# Designing a minibinder for a bacterial protein-tyrosine-phosphatase

The target was a bacterial protein-tyrosine-phosphatase, or possibly one domain of it.

Target sequence: MSSKEIDIDEITETPFDRSYWADHEHLLAGCYPGDIDPELARKKITYLLRYGIRHIINLMEEGERDRYYNEFAPYENTLKKAAESLKVDVTCNRHPIKDFGIAPPEKIREILDEIDAKVSEGKRVYIHCWGGIGRTGMIVGCYLVRHGYADGASVIDKLKELRANISNGFIASPESAMQKEVVKNWKFGE

Starting binder sequence: MEPREVVDIMVEVSPTLDDDEIDDLYGILKDIIVAMVESGELTEEEGRELLEELLDEYDEARAAAQ

The two are predicted to dock like this:
């Protein structure tokens, strides 16, 4: 019997605030895991890997800026270094969605298929946008409906439940009316 | 500023803005509401309600812009 794995005693424990387990053991969702402070970025990225994350899906557009027009610091080099230090492999893929926007159903299915494929390989997945609320909530909502953890009538309440204990959990997820309509109209198995 | 003024700013300013500027304004106003909740000026329930009002006005502004 191996005892080498990090003990995550409670399934609800997460590597940092503004992240939540959308599907225990499979899908973690949340905020941008980089930081302008390189030490904080390294810490957050290392914790993702220690929590078993081996694939990251980034929903942000290239060159996206905060509302004060600062570019978000890239975390890919930090991720590579942390993975080398922990002697694990990790991959990252970008599926850009405009902030406050939606994606066509085929793009959403592509992202969900990517999550499912990585999970079938035994990998945990982290999915994020900037705040982990709008774009992330839309994809997570569709994931929950695809897998039968919710349906169109219950998915918004399910997201609220999953986000109940994080600091930004009082903010409805997803955000815009169009994003909410995407998840409410999603169907089991899609 | 008073919490209600956050929503009023969206209503008053957004007609002069394009889609990207409306998105930016929403982001700024959301951050202000979040800061009010974090400081204790608003409860989480009050913040949620105010954010819902802000989102309604944002959705209307985006629809009116195009």
């Amino acid at each position: 019997m191996s005892s080498k794995e990090i003990d995550i005693d409670e399934i609800t424990e997460t590597p940092f605030d503004r992240s939540y387990w959308a599907d225990h053991e499979h899908l973690l969702a949340g905020c941008y895991p980089g930081d302008i402070d390189p030490e904080l970025a390294r810490k957050k990225i290392t914790y993702l890997l220690r929590y078993g994350i081996r694939h990251i899906i980034n929903l942000m557009e290239e060159g996206e800026r905060d509302r004060y027009y600062n570019e978000f610091a890239p975390y890919e080099n930090t991720l590579k270094k942390a993975a080398e230090s922990l002697k694990v492999d990790v991959t990252c893929n970008r599926h850009p969605i405009k902030d406050f926007g939606i994606a066509p159903p085929e793009k959403i299915r592509e992202i969900l298929d990517e999550i499912d494929a990585k999970v079938s390989e035994g990998k945990r997945v982290y999915i994020h946008c900037w705040g982990g609320i709008g774009r992330t909530g839309m994809i997570v909502g569709c994931y929950l409906v695809r897998h039968g953890y919710a349906d169109g009538a219950s998915v918004i309440d399910k997201l609220k439940e999953l986000r109940a204990n994080i600091s930004n959990g009082f903010i409805a997820s997803p955000e815009s009316a169009m994003q909410k309509e995407v998840v409410k109209n999603w169907k089991f198995g899609e | 500023m008073e919490p209600r003024e956050v929503v009023d700013i969206m209503v008053e300013v957004s007609p002069t803005l394009d889609d990207d500027e409306i998105d930016d304004l929403y982001g700024i106003l959301k951050d202000i509401i979040v800061a009010m909740v974090e400081s204790g000026e608003l409860t989480e329930e009050e913040g949620r309600e105010l954010l819902e009002e802000l989102l309604d006005e944002y959705d209307e502004a985006r629809a009116a812009a195009q």

Every structure and outcome described here was computed by modelling the complex, and none was measured.

## The binder's three helices

The first mutant had alanine in place of Asp19, a residue on the binder's second helix with no steady target contact. Versus the starting sequence, which served as the working design, it was predicted to bind equally well and was set aside. Alanine made no contact either. Binder Glu38 lost its salt bridge to target Arg18, apparently at little cost.

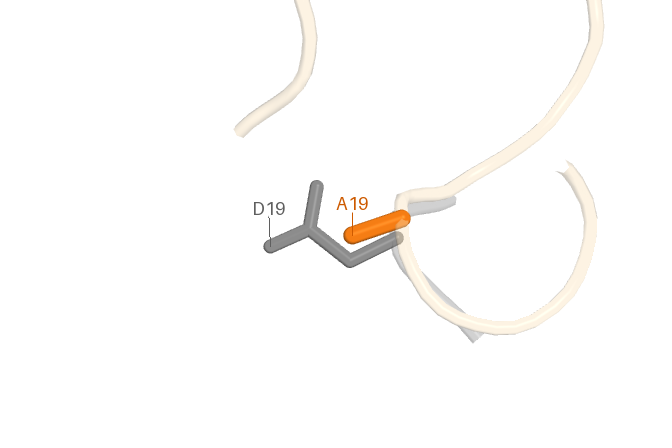
Alanine in place of Asp19, with the old side chain gray and the new one orange; target residues, blue in the close-ups, are too distant to be drawn here. Only one of the repeated predictions is pictured each time, with dashes for its possible hydrogen bonds; the text follows the consensus of the predictions, so the two can differ.

Next came glycine in place of Leu55, on the third helix, where leucine grazed target Glu175 and Lys180. The edit was neutral for predicted binding and was not kept. Glycine touched nothing steadily, binder Tyr26 lost its hydrogen bond to target Glu175, and binder Val34 gained contact with target Phe170. The leucine had probably contributed little.

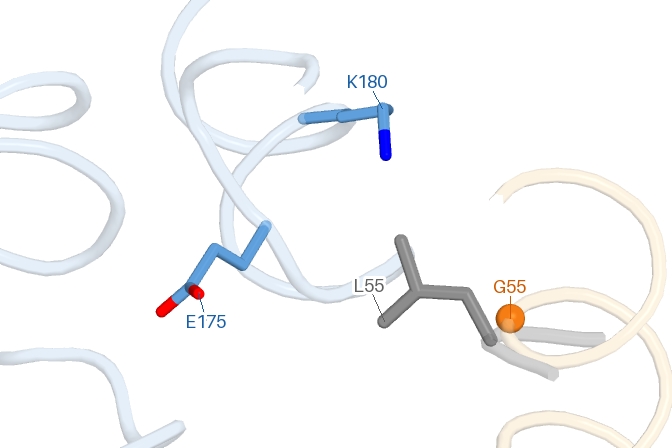
Glycine in place of Leu55, beside target Glu175 and Lys180.

Another mutant had lysine in place of Glu44 and phenylalanine in place of Tyr58, both on the third helix. Glu44 had rested against target Phe170, while Tyr58 only brushed target Phe100 and Ser176. Carrying both edits, the binder was predicted to bind better and became the working design. Lys44 kept the Phe170 contact, and Phe58 packed against Phe100. Losing the hydroxyl may have let the rings settle together, although neither edit was tested alone.

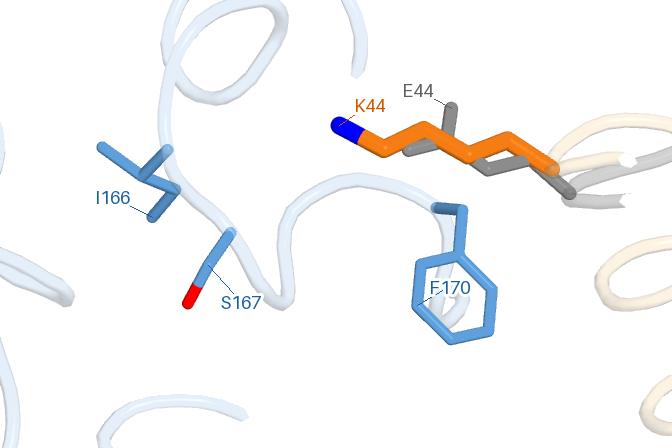
Lysine in place of Glu44, near target Ile166, Ser167 and Phe170.

Threonine in place of Val13 altered a first-helix position with no steady target contact. The prediction showed no gain and no loss, so valine stayed. Threonine, similar in shape but more polar, also stayed clear of the target.

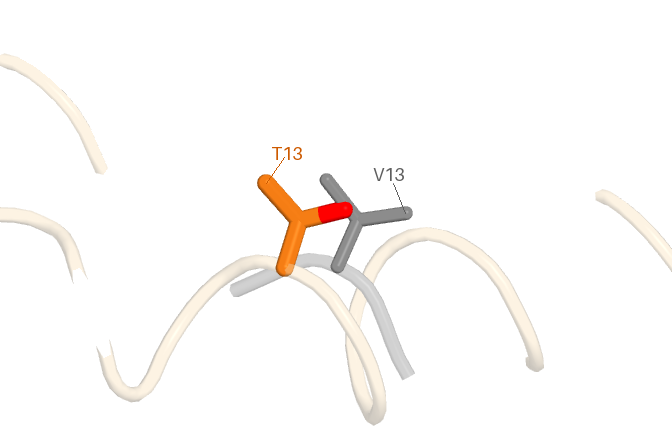
Threonine in place of Val13, with no target residue near enough to draw.

## Around the target's Phe100, Phe170 and Ala177

The next mutant had tyrosine in place of Gly47 and isoleucine in place of Asp59, both on the third helix. Gly47 had skimmed target Phe170, and Asp59 had leaned on target Ala177 and hydrogen-bonded to its backbone. Versus the working design, this was probably a much weaker binder, and it was dropped. The model could not place it reliably on the target. Tyrosine may have crowded Phe170, and an isoleucine side chain cannot form hydrogen bonds; either could have been responsible.

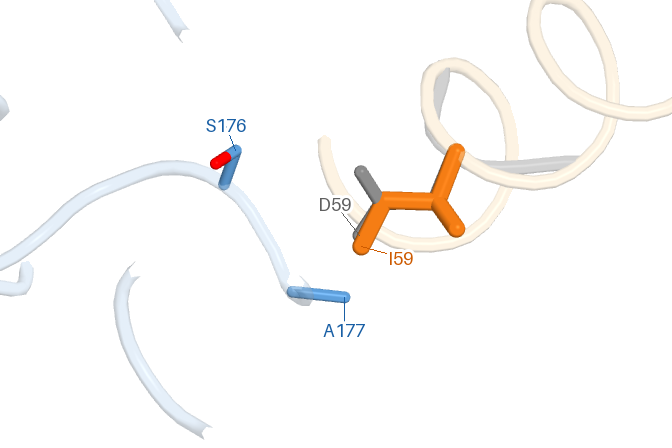
Isoleucine in place of Asp59, laid onto the earlier design's pose beside target Ser176 and Ala177.

Arginine in place of Gly27 added a side chain on the second helix, where glycine had only light contact with target Arg67. The edit helped predicted binding and entered the working design. Arg27 formed a salt bridge with target Asp99 and lay against Phe100, while binder Tyr26 gained packing on target Glu175. Arginine probably suited this loop because it offered both a positive tip for the acid and a long stem for the ring.

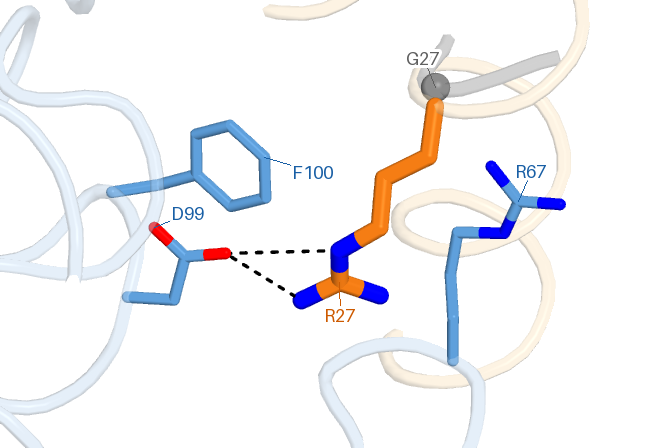
Arginine in place of Gly27, with target Arg67, Asp99 and Phe100.

Then came methionine in place of Leu51, a third-helix residue packed against target Phe170 and Ile171. Carrying methionine, the binder was expected to bind better, and the edit was kept. Met51 touched the same residues, so the contacts did not fully explain the gain; its flexible, unbranched chain may have fitted them more closely. Elsewhere on the binder, Lys30 reached target Ile171, Glu38 paired with target Arg18, and Lys44 slipped off target Phe170.

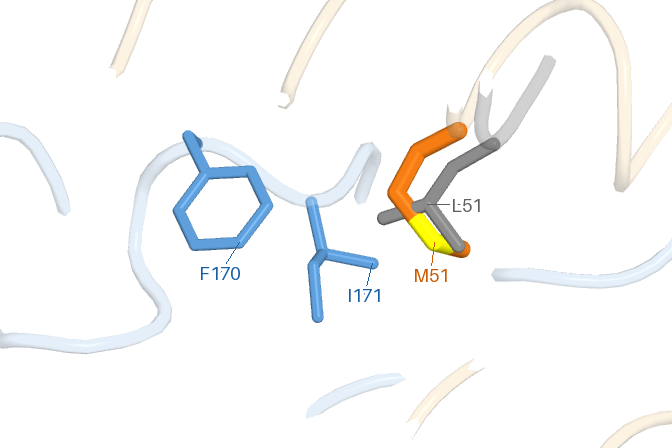
Methionine in place of Leu51, against target Phe170 and Ile171.

One mutant combined alanine in place of Asp24, methionine in place of Tyr26, valine in place of Arg27 and isoleucine in place of Arg62. Asp24 had no steady partner, Tyr26 packed on target Phe100 and Glu175 and hydrogen-bonded to the latter, and Arg27 engaged target Asp99 and Phe100. Arg62, on the third helix, grazed that same pair. The mutant was dropped, with far worse predicted binding.

Met26 and Val27 still met target Phe100, but the links to Glu175 and Asp99 were gone. Ala24 brushed target Tyr69, and Ile62 touched nothing steadily. Binder Met51 also left target Phe170, and binder Asp59 lost its hydrogen bond. A new salt bridge from binder Asp23 to target Lys98 did not compensate. The lost polar links were a likely cause, though no single edit could be blamed.

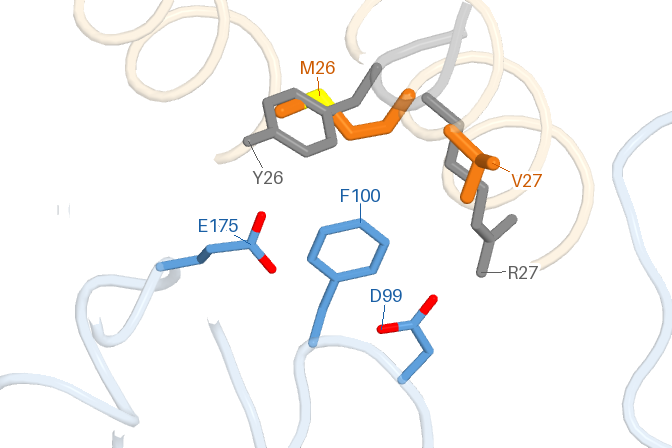
Valine in place of Arg27 and methionine in place of Tyr26, with target Asp99, Phe100 and Glu175.

Glutamate in place of Asp59 lengthened the acid that packed on target Ala177 and bonded to its backbone. Versus the working design, the mutant was probably an equally good binder, and aspartate stayed. Glu59 gave up the packing but kept the hydrogen bond, suggesting that either acid could serve. Binder Ile28 also gained contact with target Arg67.

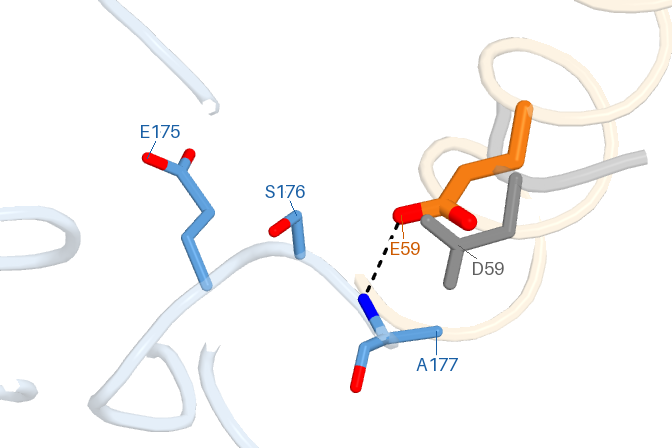
Glutamate in place of Asp59, beside target Glu175, Ser176 and Ala177.

## The face toward the target's Asp99 and Phe100

A further mutant had glutamate in place of Asp23, methionine in place of Tyr26, isoleucine in place of Val37 and tryptophan in place of Phe58. Asp23, Tyr26 and Phe58 had all rested on target Phe100, with Tyr26 also bonding to target Glu175, while Val37 met target Phe170. Together the edits badly hurt predicted binding and were discarded. No dependable arrangement of the complex emerged. Losing the tyrosine hydroxyl or crowding Phe100 with larger side chains might have explained this.

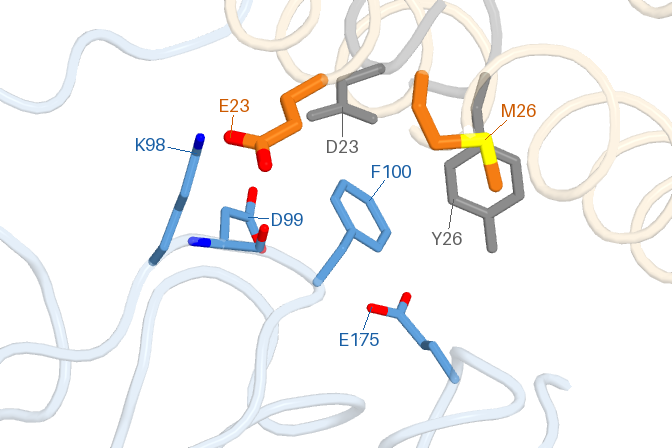
Glutamate in place of Asp23 and methionine in place of Tyr26, with target Lys98, Asp99, Phe100 and Glu175.

The following mutant had glutamate in place of Asp20, arginine in place of Tyr26, lysine in place of Arg27 and phenylalanine in place of Met51. On the target, Asp20 had grazed Lys98, Tyr26 had held Phe100 and Glu175, Arg27 had held Asp99 and Phe100, and Met51 had covered Phe170 and Ile171. Carrying these edits, the binder was predicted to bind far worse and was rejected. Its position on the target was too uncertain to assign contacts. Every mutant lacking Tyr26 had fared badly, which suggested a role for that ring, though other edits always accompanied its loss.

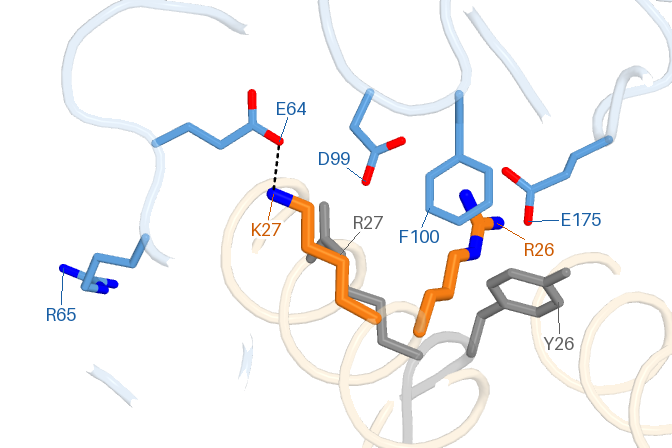
Lysine in place of Arg27 and arginine in place of Tyr26, with target Glu64, Arg65, Asp99, Phe100 and Glu175.

Asparagine in place of Phe58 changed a ring that packed on target Phe100. This mutant was dropped, as its computed binding was much worse. Asn58 hardly reached Phe100, and binder Tyr26 and Asp59 lost their packing on target Glu175 and Ala177, respectively. A small polar side chain probably could neither cover Phe100 nor support the neighboring contacts.

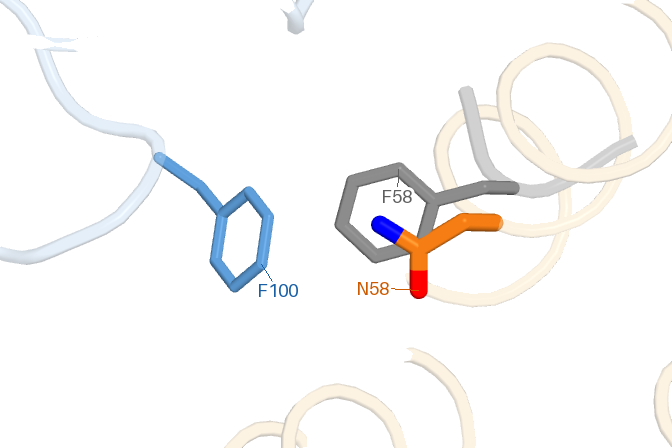
Asparagine in place of Phe58, beside target Phe100.

Phenylalanine in place of Arg62 altered the residue that lightly touched target Asp99 and Phe100. Versus the working design, the mutant was probably the weaker binder and was not kept. Phe62 found no steady partner. With so little contact at stake, the cause was unclear, but a positive charge near Asp99 may have been useful.

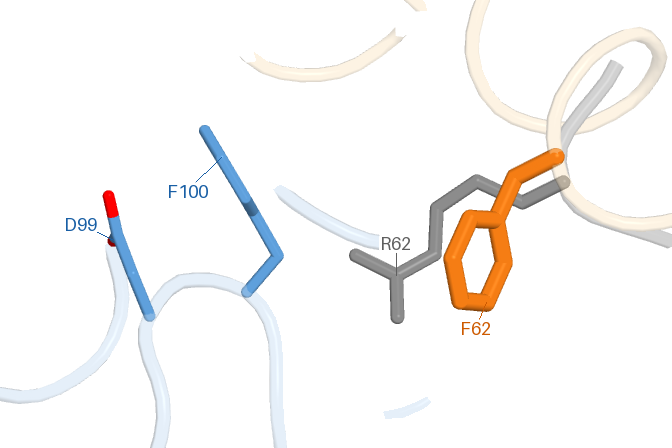
Phenylalanine in place of Arg62, near target Asp99 and Phe100.

## The target's Phe170 and Arg67 surfaces

Another mutant had alanine in place of Val6, isoleucine in place of Val7, alanine in place of Gly47 and lysine in place of Arg62. The first-helix valines had no steady target contact, Gly47 skimmed target Phe170, and Arg62 grazed target Asp99 and Phe100. The edits helped predicted binding, and all four entered the working design. Ala47 packed on Phe170 and binder Lys44 returned to that ring, while Ala6, Ile7 and Lys62 made no steady contact. A methyl group filling a small gap was a plausible explanation, but the alanine was never tested alone.

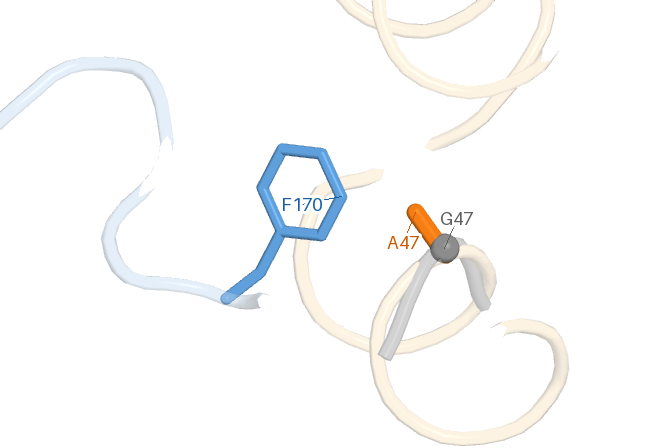
Alanine in place of Gly47, beside target Phe170.

Next were phenylalanine in place of Arg27 and glutamine in place of Ile28, on the second helix. Arg27 had engaged target Asp99 and Phe100, and Ile28 by then rested on target Arg67. Carrying this pair, the binder was expected to bind worse, and both edits were discarded. Phe27 packed on target Arg67 and Trp130 instead, while Gln28 had no steady contact. The new packing apparently did not repay the lost salt bridge and other contacts.

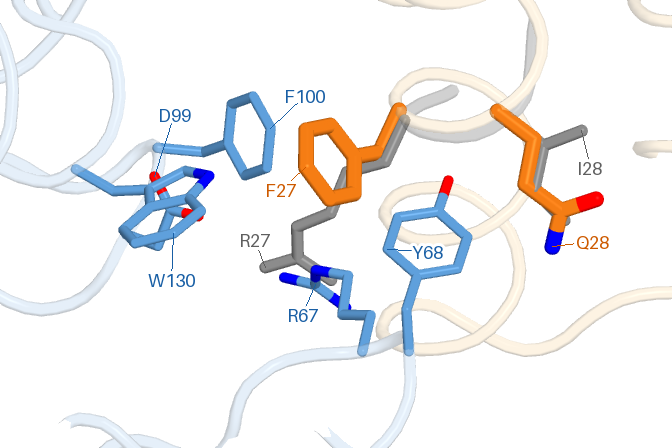
Phenylalanine in place of Arg27 and glutamine in place of Ile28, with target Arg67, Tyr68, Asp99, Phe100 and Trp130.

Histidine in place of Leu55 changed a residue that now lay against target Glu175. The prediction showed neither gain nor loss, so leucine remained. His55 packed on target Ala172 and Glu175 and hydrogen-bonded to Lys180. Since glycine had also been neutral here, contacts from this position seemed to count for little.

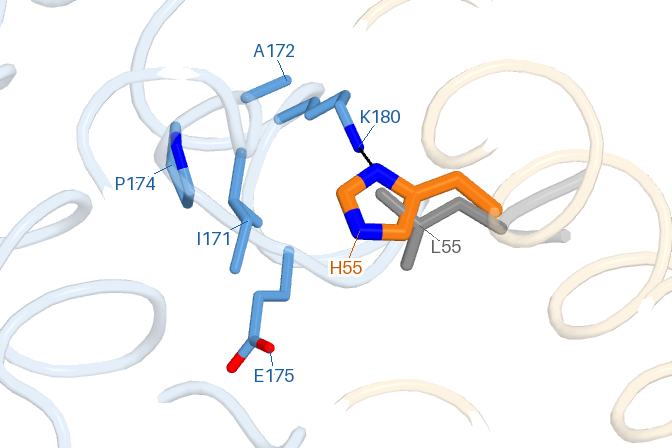
Histidine in place of Leu55, with target Ile171, Ala172, Pro174, Glu175 and Lys180.

One mutant combined asparagine in place of Asp23, glycine in place of Arg27, leucine in place of Lys44 and leucine in place of Met51. On the target, Asp23 had touched Phe100, Arg27 both Asp99 and Phe100, Lys44 Phe170, and Met51 both Phe170 and Ile171. Versus the working design, this was probably a far weaker binder, and it was dropped. Asn23, Leu44 and Leu51 kept those contacts, but Gly27 merely grazed target Arg67, and binder Tyr26 lost its packing on target Glu175. Undoing the individually favorable Arg27 and Met51 edits likely explained much of the loss.

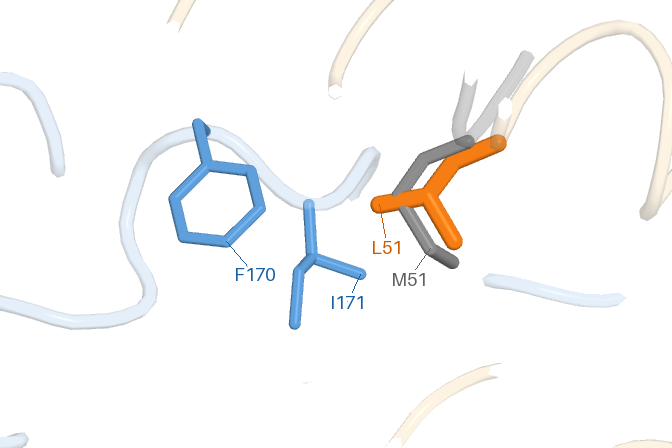
Leucine in place of Met51, against target Phe170 and Ile171.

Arginine in place of Lys44 changed another residue resting on target Phe170. The edit was neutral for predicted binding and was not adopted. Arg44 left the ring and hydrogen-bonded to the backbone of target Ala164, Ile166 and Ser167, apparently an even trade.

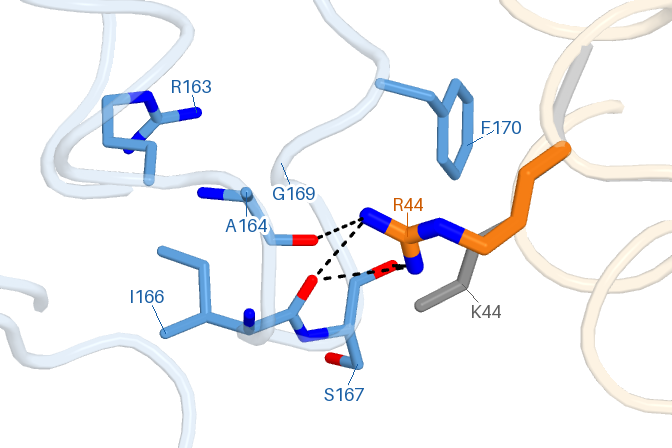
Arginine in place of Lys44, with target Arg163, Ala164, Ile166, Ser167, Gly169 and Phe170.

## The interface as a whole

The best design differed from the start by Ala6, Ile7, Arg27, Lys44, Ala47, Met51, Phe58 and Lys62. It was predicted to bind far better than the starting design, with a confidently modelled interface.

Final binder sequence: MEPREAIDIMVEVSPTLDDDEIDDLYRILKDIIVAMVESGELTKEEARELMEELLDEFDEAKAAAQ

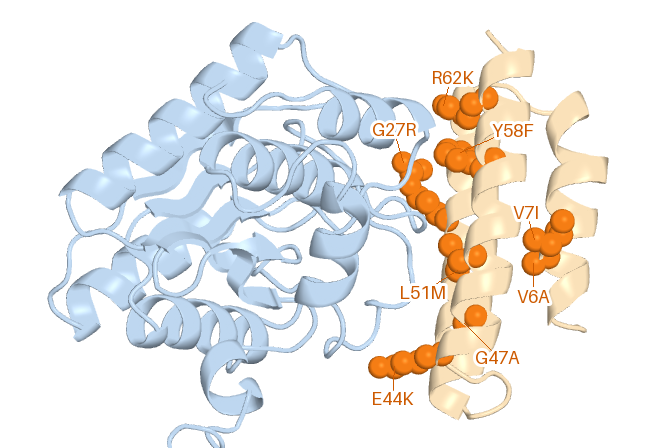
The final complex, with the target pale blue, the binder pale orange and side chains that differ from the start shown as orange spheres.

The predictions favored covering two phenylalanines in the target's loops with the binder's second and third helices. At target Phe100, they favored phenylalanine at binder position 58 and arginine at 27, which also paired with target Asp99. Less directly, they supported tyrosine at binder position 26, linking target Phe100 to Glu175. At target Phe170 and Ile171, they favored a flexible methionine at binder position 51 and probably a small alanine at 47, with binder Val34, Val37 and Lys44 completing the cover.

Around these patches, binder Asp20, Lys30, Asp31 and Glu38 formed salt bridges with target Lys98, Glu175, Arg67 and Arg18, respectively, though their individual value was not established. Either acid at binder position 59 could hydrogen-bond to the backbone of target Ala177, and binder positions 13, 19 and 55 tolerated the edits tried.

The predictions argued most directly against asparagine at binder position 58 and phenylalanine at 62. On the weaker evidence of combined edits, they also disfavored replacing the binder's Tyr26 or Arg27, introducing bulky rings at 47 or 51, and removing the acid at 59.